Nanobody design against a Bacteroidota DUF1801 domain-containing protein

The nanobody covers a surface of this Bacteroidota DUF1801 protein made largely of loops, where aromatic and aliphatic side chains lie between exposed backbone and basic residues. All structures and outcomes here are computed, and none has been tested experimentally.

Target: MRNDTLFSTVEAYWAAQPSQTLPRLLELRAFILEVAPQAEERINYNIPAYALVPGGKRDQQILIAGYARHVGFYPSPAVISHFAQELAGYEQGKGSVQFSIQDALPRDLILRMVRYRMERLEKEGK

Starting nanobody: QVQLVESGGGLVQAGGSLRLSCAASRRTDNILFMAWFRQAPGKEREFVAKIYPAGGGTTYGDSVKGRFTISRDKGKNTVYLQMDSLKPEDTAVYYCAADSLDYKDSSGEDIKYWGQGTQVTVSS

Numbering is sequential along each chain, not by an antibody scheme. Mutated residues are always the binder's, and the residues they touch are the target's. Each design is compared with its parent, the best design so far.

Design 1. Arginine in place of Gly55 (CDR2) comes with glycine in place of Tyr103 (CDR3). The old residues hydrogen-bond through their backbones to target Asn46 and Arg58, respectively. The pair is predicted to be very damaging. No reliable binding mode emerges, so the cause is unclear.

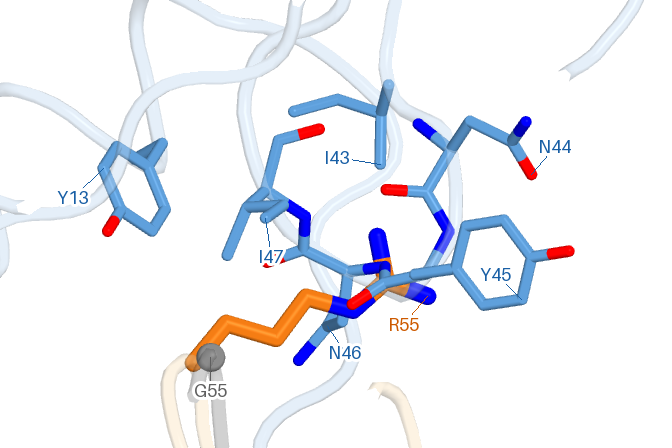
Arginine in place of Gly55, overlaid on the parent's pose near target Tyr45, Asn46 and Ile47, with old side chains gray, new ones orange and target residues blue. Dashes in these pictures mark polar contacts in a single prediction; the text counts only contacts that most of the models share.

Design 2. Glutamate in place of Phe33 (CDR1), which rests against target Tyr45, accompanies glycine in place of Tyr103, whose backbone bonds to Arg58. This design outperforms in silico and becomes the parent. Both contacts survive, and binder Asp99 gains a hydrogen bond to Tyr45. Neither aromatic ring seems necessary, though the gain cannot be assigned to either mutation.

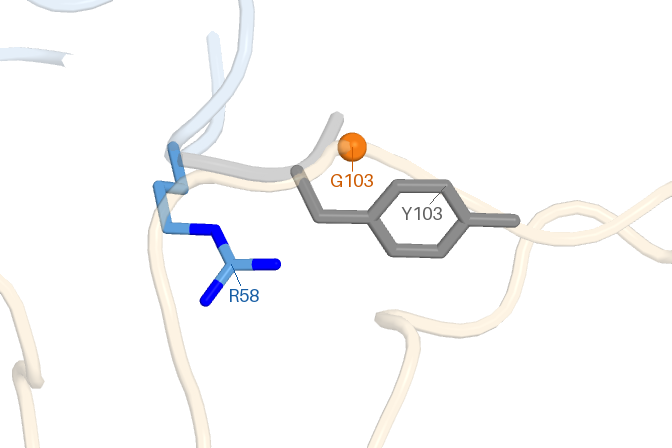
Glycine in place of Tyr103, beside target Arg58.

Design 3. The mutations are phenylalanine in place of Leu32, which contacts target Tyr45 and Arg58, and tryptophan in place of Tyr52, which contacts Leu6, Tyr45 and Asn46. Expected affinity falls sharply. The complex cannot be modelled with confidence; larger rings may crowd the area around Tyr45.

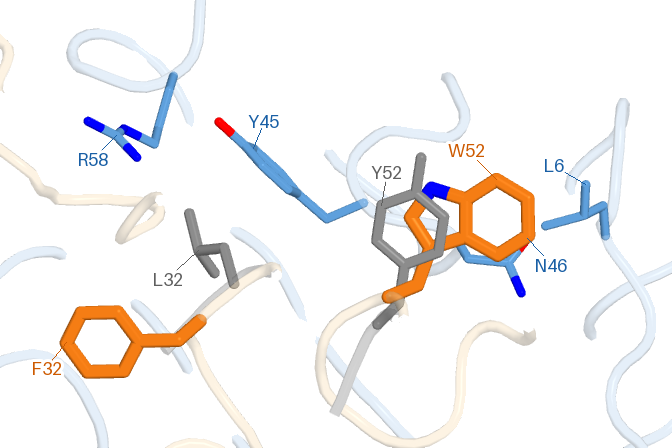
Tryptophan in place of Tyr52 and phenylalanine in place of Leu32, overlaid on the parent's pose near target Leu6, Tyr45, Asn46 and Arg58.

Design 4. This design has asparagine in place of Gly57, which grazes target Asn46 and the stretch from Asn3 to Leu6. The modelled interaction gets weaker. The nanobody docks differently, and Asn57 finds no lasting partner. Glycine's small size or flexibility probably helps CDR2 settle here.

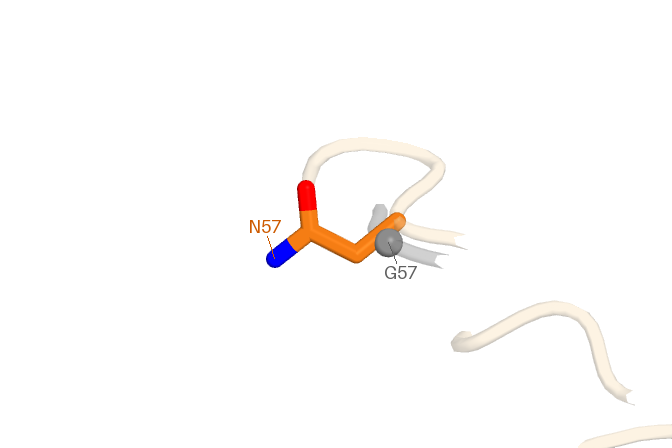
Asparagine in place of Gly57, with the old binder overlaid on the new pose and no target residue near enough to draw.

Design 5. Tryptophan in place of Tyr52 is paired with phenylalanine in place of Thr59. Both old residues lean on target Leu6, and Tyr52 also on Tyr45 and Asn46. The design underperforms badly in silico, yielding no dependable pose. Trp52 is shared with design 3, which makes it suspect, but it is never tested alone.

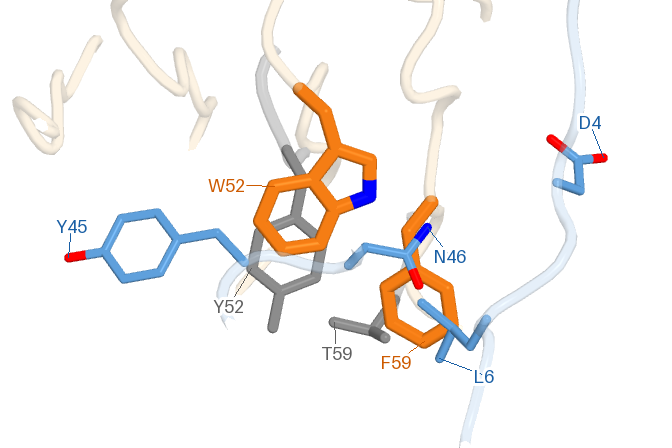
Tryptophan in place of Tyr52 and phenylalanine in place of Thr59, near target Asp4, Leu6, Tyr45 and Asn46.

Design 6. Arginine in place of Leu32 comes with leucine in place of Ser100. Leu32 touches target Tyr45 and Arg58, and the Ser100 backbone bonds to Arg58. These mutations are expected to reduce affinity greatly. The binder's placement becomes uncertain; a positive charge beside Arg58 is one plausible cause.

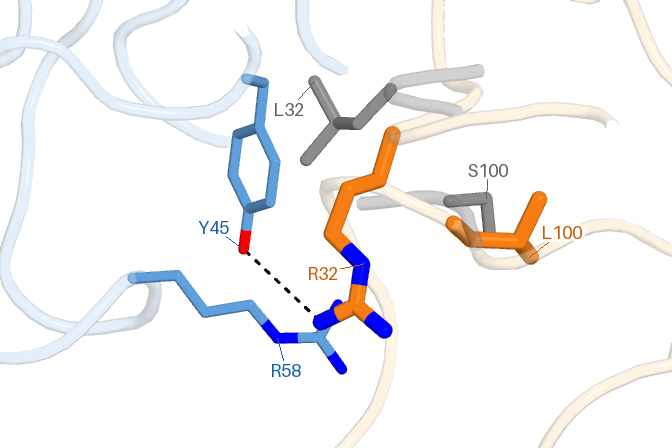
Arginine in place of Leu32 and leucine in place of Ser100, near target Tyr45 and Arg58.

Design 7. The mutations are glycine in place of Arg27, threonine in place of Gly103 and arginine in place of Lys104. Only Gly103 has a steady contact, its backbone bond to target Arg58. The set is predicted to be tolerated, with no clear gain, so the parent stays. Thr103 and Arg104 only brush Arg58, with Arg104 also near Asp59, and binder Leu101 loses its Arg58 contact. These positions seem permissive.

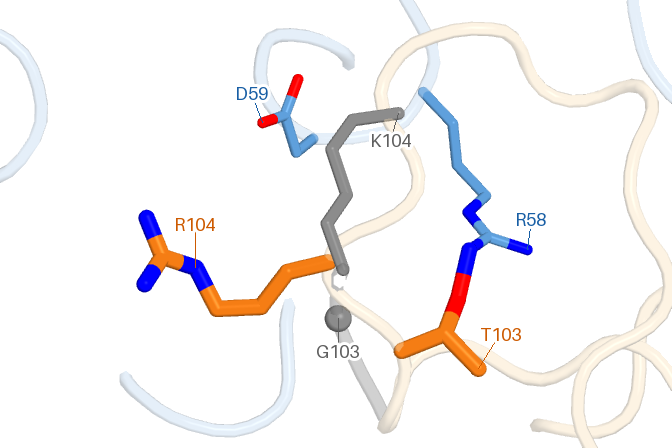
Arginine in place of Lys104 and threonine in place of Gly103, near target Arg58 and Asp59.

Design 8. Tryptophan in place of Gly56, whose backbone bonds to target Asn46, joins asparagine in place of Thr58, which skims Asp4 and Leu6. The result underperforms in silico. Trp56 keeps the backbone bond, lies against Tyr45, Ile47 and Tyr74, and hydrogen-bonds to Tyr67, while Asn58 stays marginal. However, the pose shifts, and binder Asn30, Tyr52 and Ala54 lose contacts with Ser96, Leu6 and Ile47, respectively. Those losses probably outweigh the gains.

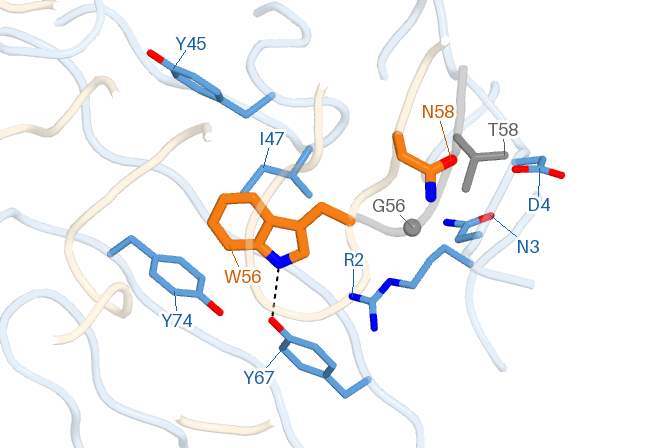
Tryptophan in place of Gly56 and asparagine in place of Thr58, near target Asp4, Tyr45, Ile47, Tyr67 and Tyr74.

Design 9. Proline in place of Gly57, which lightly touches the target's N-terminal stretch, comes with phenylalanine in place of Leu101, which contacts Arg58, Pro77 and Gly95. The modelled interaction gets much weaker. Pro57 presses on Asp4, Thr5 and Leu6, and Phe101 reaches Leu63, Tyr74 and Ser76, but binder Gly56 loses its bond to Asn46. Rigid proline may distort CDR2, though phenylalanine could share the blame.

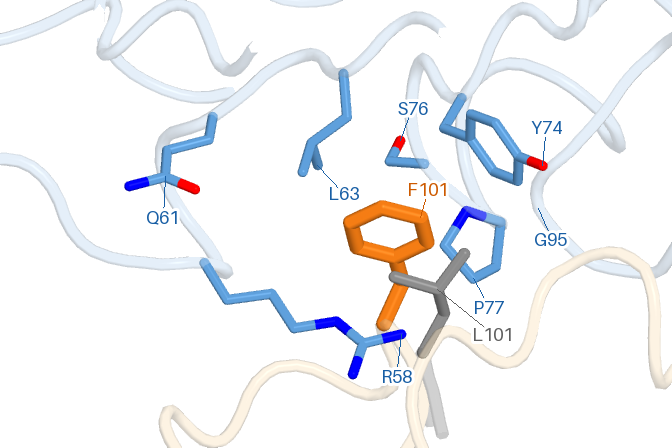
Phenylalanine in place of Leu101, among target Arg58, Leu63, Tyr74, Ser76 and Pro77.

Design 10. Aspartate in place of Asn30 accompanies aspartate in place of Lys112. Asn30 touches target Gly93 and hydrogen-bonds to Ser96; Lys112 has no regular partner. The pair is predicted to be advantageous and is carried forward. Asp30 adds hydrogen bonds to the backbone of Lys94 and Gly95, Asp112 forms a salt bridge with Arg58, and binder Asp105 and Ser106 engage Arg58 and Asp59. Carboxylates suit both backbone NH groups and arginine, so either mutation may contribute.

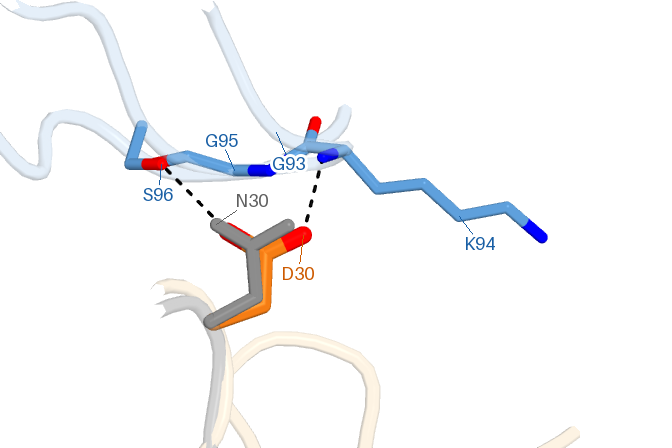
Aspartate in place of Asn30, at the target loop from Gly93 to Ser96.

Design 11. The only mutation is tyrosine in place of Glu33, which sits against target Tyr45. It is expected to reduce affinity. Tyr33 still touches Tyr45, while binder Ser106 loses its hydrogen bond to Asp59. The local contacts explain little, but glutamate beating tyrosine here, and phenylalanine in design 2, suggests a preference for a smaller or acidic residue.

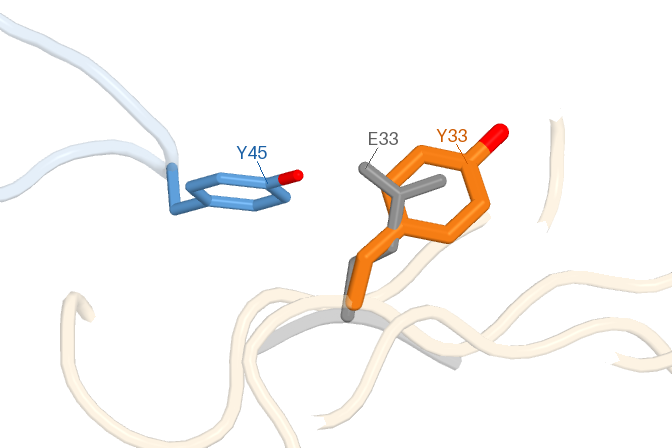
Tyrosine in place of Glu33, beside target Tyr45.

Design 12. This design has glutamine in place of Asp30, which grips the target loop from Gly93 to Ser96. The mutation is predicted to be severely damaging. Gln30 keeps just a faint touch on Ser96, and binder Asp105 and Ser106 release Arg58 and Asp59. A longer, neutral side chain apparently fits this loop poorly.

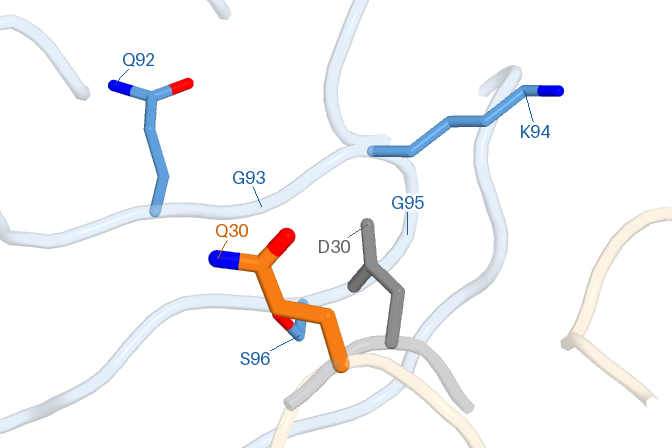
Glutamine in place of Asp30, near target Gln92 through Ser96.

Design 13. The mutations are tryptophan in place of Pro53, arginine in place of Gly55 and leucine in place of Lys104. Only Gly55 has a stable contact, its backbone bond to target Asn46. The modelled interaction gets stronger, making this the parent. Arg55 lies on Phe7 and bonds to the Ala16 backbone, Leu104 meets Arg58 and Leu63, and Trp53 makes no steady contact. Binder Asp30 loses part of its grip, but the new packing may compensate. Arg55 also appears in design 1, so its effect seems to depend on context.

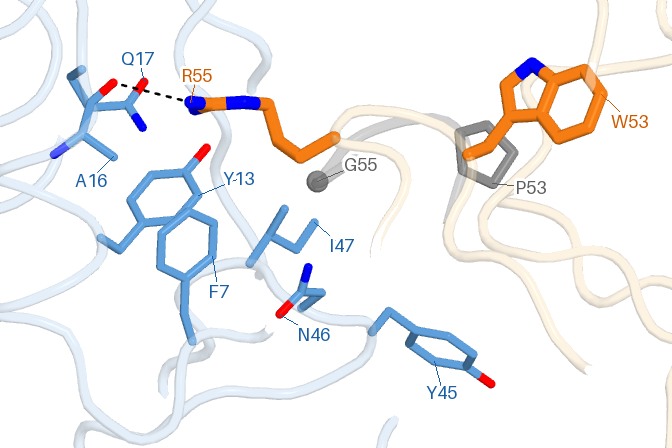
Arginine in place of Gly55 and tryptophan in place of Pro53, near target Phe7, Tyr13, Ala16 and Asn46.

Design 14. The single mutation is isoleucine in place of Ala54, which touches target Tyr67. It is expected to enhance affinity and is kept. Ile54 contacts Ile47, Tyr67 and Tyr74, probably filling a hydrophobic patch that alanine leaves partly uncovered. Binder Asp30 recovers its bonds to the Lys94 and Gly95 backbone, although Arg55 loses its bond to Ala16.

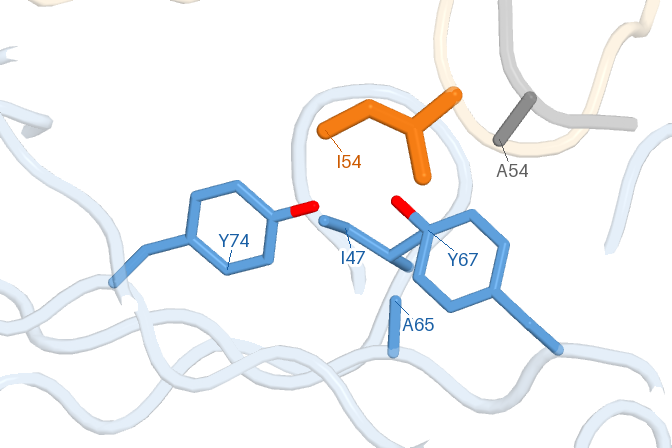
Isoleucine in place of Ala54, among target Ile47, Ala65, Tyr67 and Tyr74.

Design 15. Glutamate in place of Asp30 comes with tyrosine in place of Leu101 and asparagine in place of Ser107. Asp30 holds the target loop from Gly93 to Ser96, Leu101 contacts Arg58 and Tyr74, and Ser107 touches Lys57 and pairs with the Arg58 backbone. In silico, the design underperforms by a wide margin. Tyr101 adds bonds to the Gln61 and Tyr74 backbone, but Glu30 loses those to the Lys94 and Ser96 backbone, Asn107 disengages, and binder Asp99 releases Tyr45. The lost hydrogen bonds may matter more than the new ones.

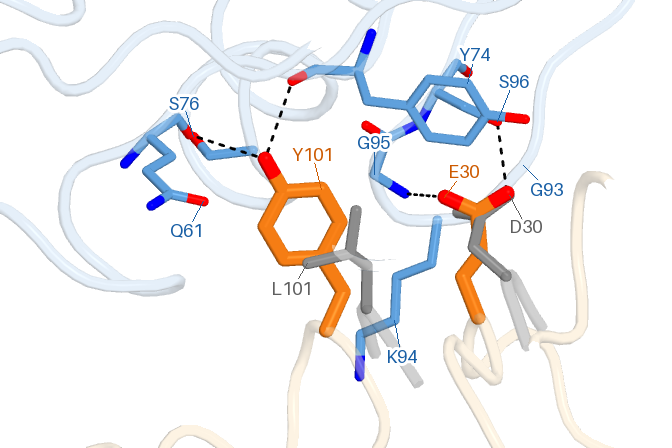
Tyrosine in place of Leu101 and glutamate in place of Asp30, near target Gln61, Tyr74 and Gly93 through Ser96.

Design 16. Glutamine in place of Asp30, which holds that same target loop, joins proline in place of Ser100, which only grazes Arg58. Predicted binding gets far weaker, and no trustworthy pose remains. Given design 12, glutamine could be enough to explain this; proline's share is unknown.

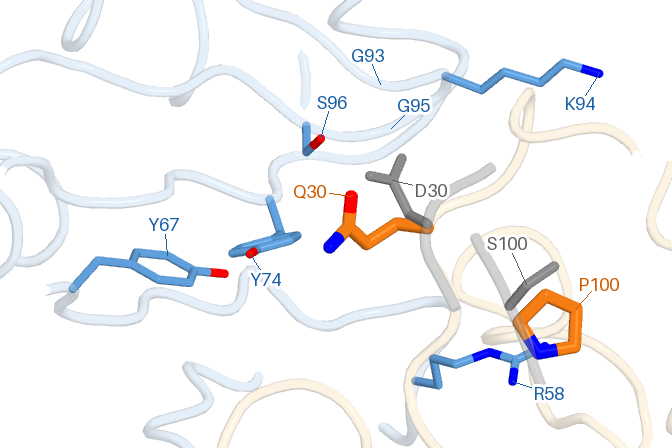
Glutamine in place of Asp30 and proline in place of Ser100, overlaid on the parent's pose near target Arg58 and Gly93 through Ser96.

Design 14 is the best overall, with a confidently modelled interface that far outperforms the start in silico. It carries Asp30, Glu33, Trp53, Ile54, Arg55, Gly103, Leu104 and Asp112.

Final nanobody: QVQLVESGGGLVQAGGSLRLSCAASRRTDDILEMAWFRQAPGKEREFVAKIYWIRGGTTYGDSVKGRFTISRDKGKNTVYLQMDSLKPEDTAVYYCAADSLDGLDSSGEDIDYWGQGTQVTVSS

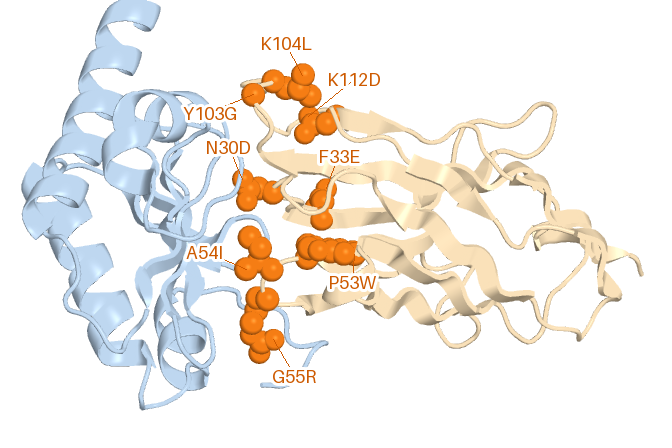
The final complex, with the target pale blue, the binder pale orange and side chains that differ from the start as orange spheres.

The predictions favor a short carboxylate at binder position 30 for the target's Gly93 to Ser96 loop, and a branched hydrophobic side chain at position 54 for Ile47, Tyr67 and Tyr74. These have the clearest support from single mutations. In the final model, target Arg58 forms salt bridges with binder Asp99 and Asp112 and hydrogen bonds with Ser106 and Ser107. Target Tyr45 is covered by binder Leu32, Glu33 and Tyr52, while binder Arg55 rests on target Phe7 and Tyr13. Binder Gly56 and Gly57 bond through their backbones to target Asn46 and Asn3.

The predictions argue against longer side chains at binder position 30, tyrosine at 33 and replacing Gly57. Larger residues at 32, 52, 56 and 101, and replacements for Ser100, also fare poorly, though only ever in combination with other mutations. Extra contacts do not appear to pay when they displace existing hydrogen bonds.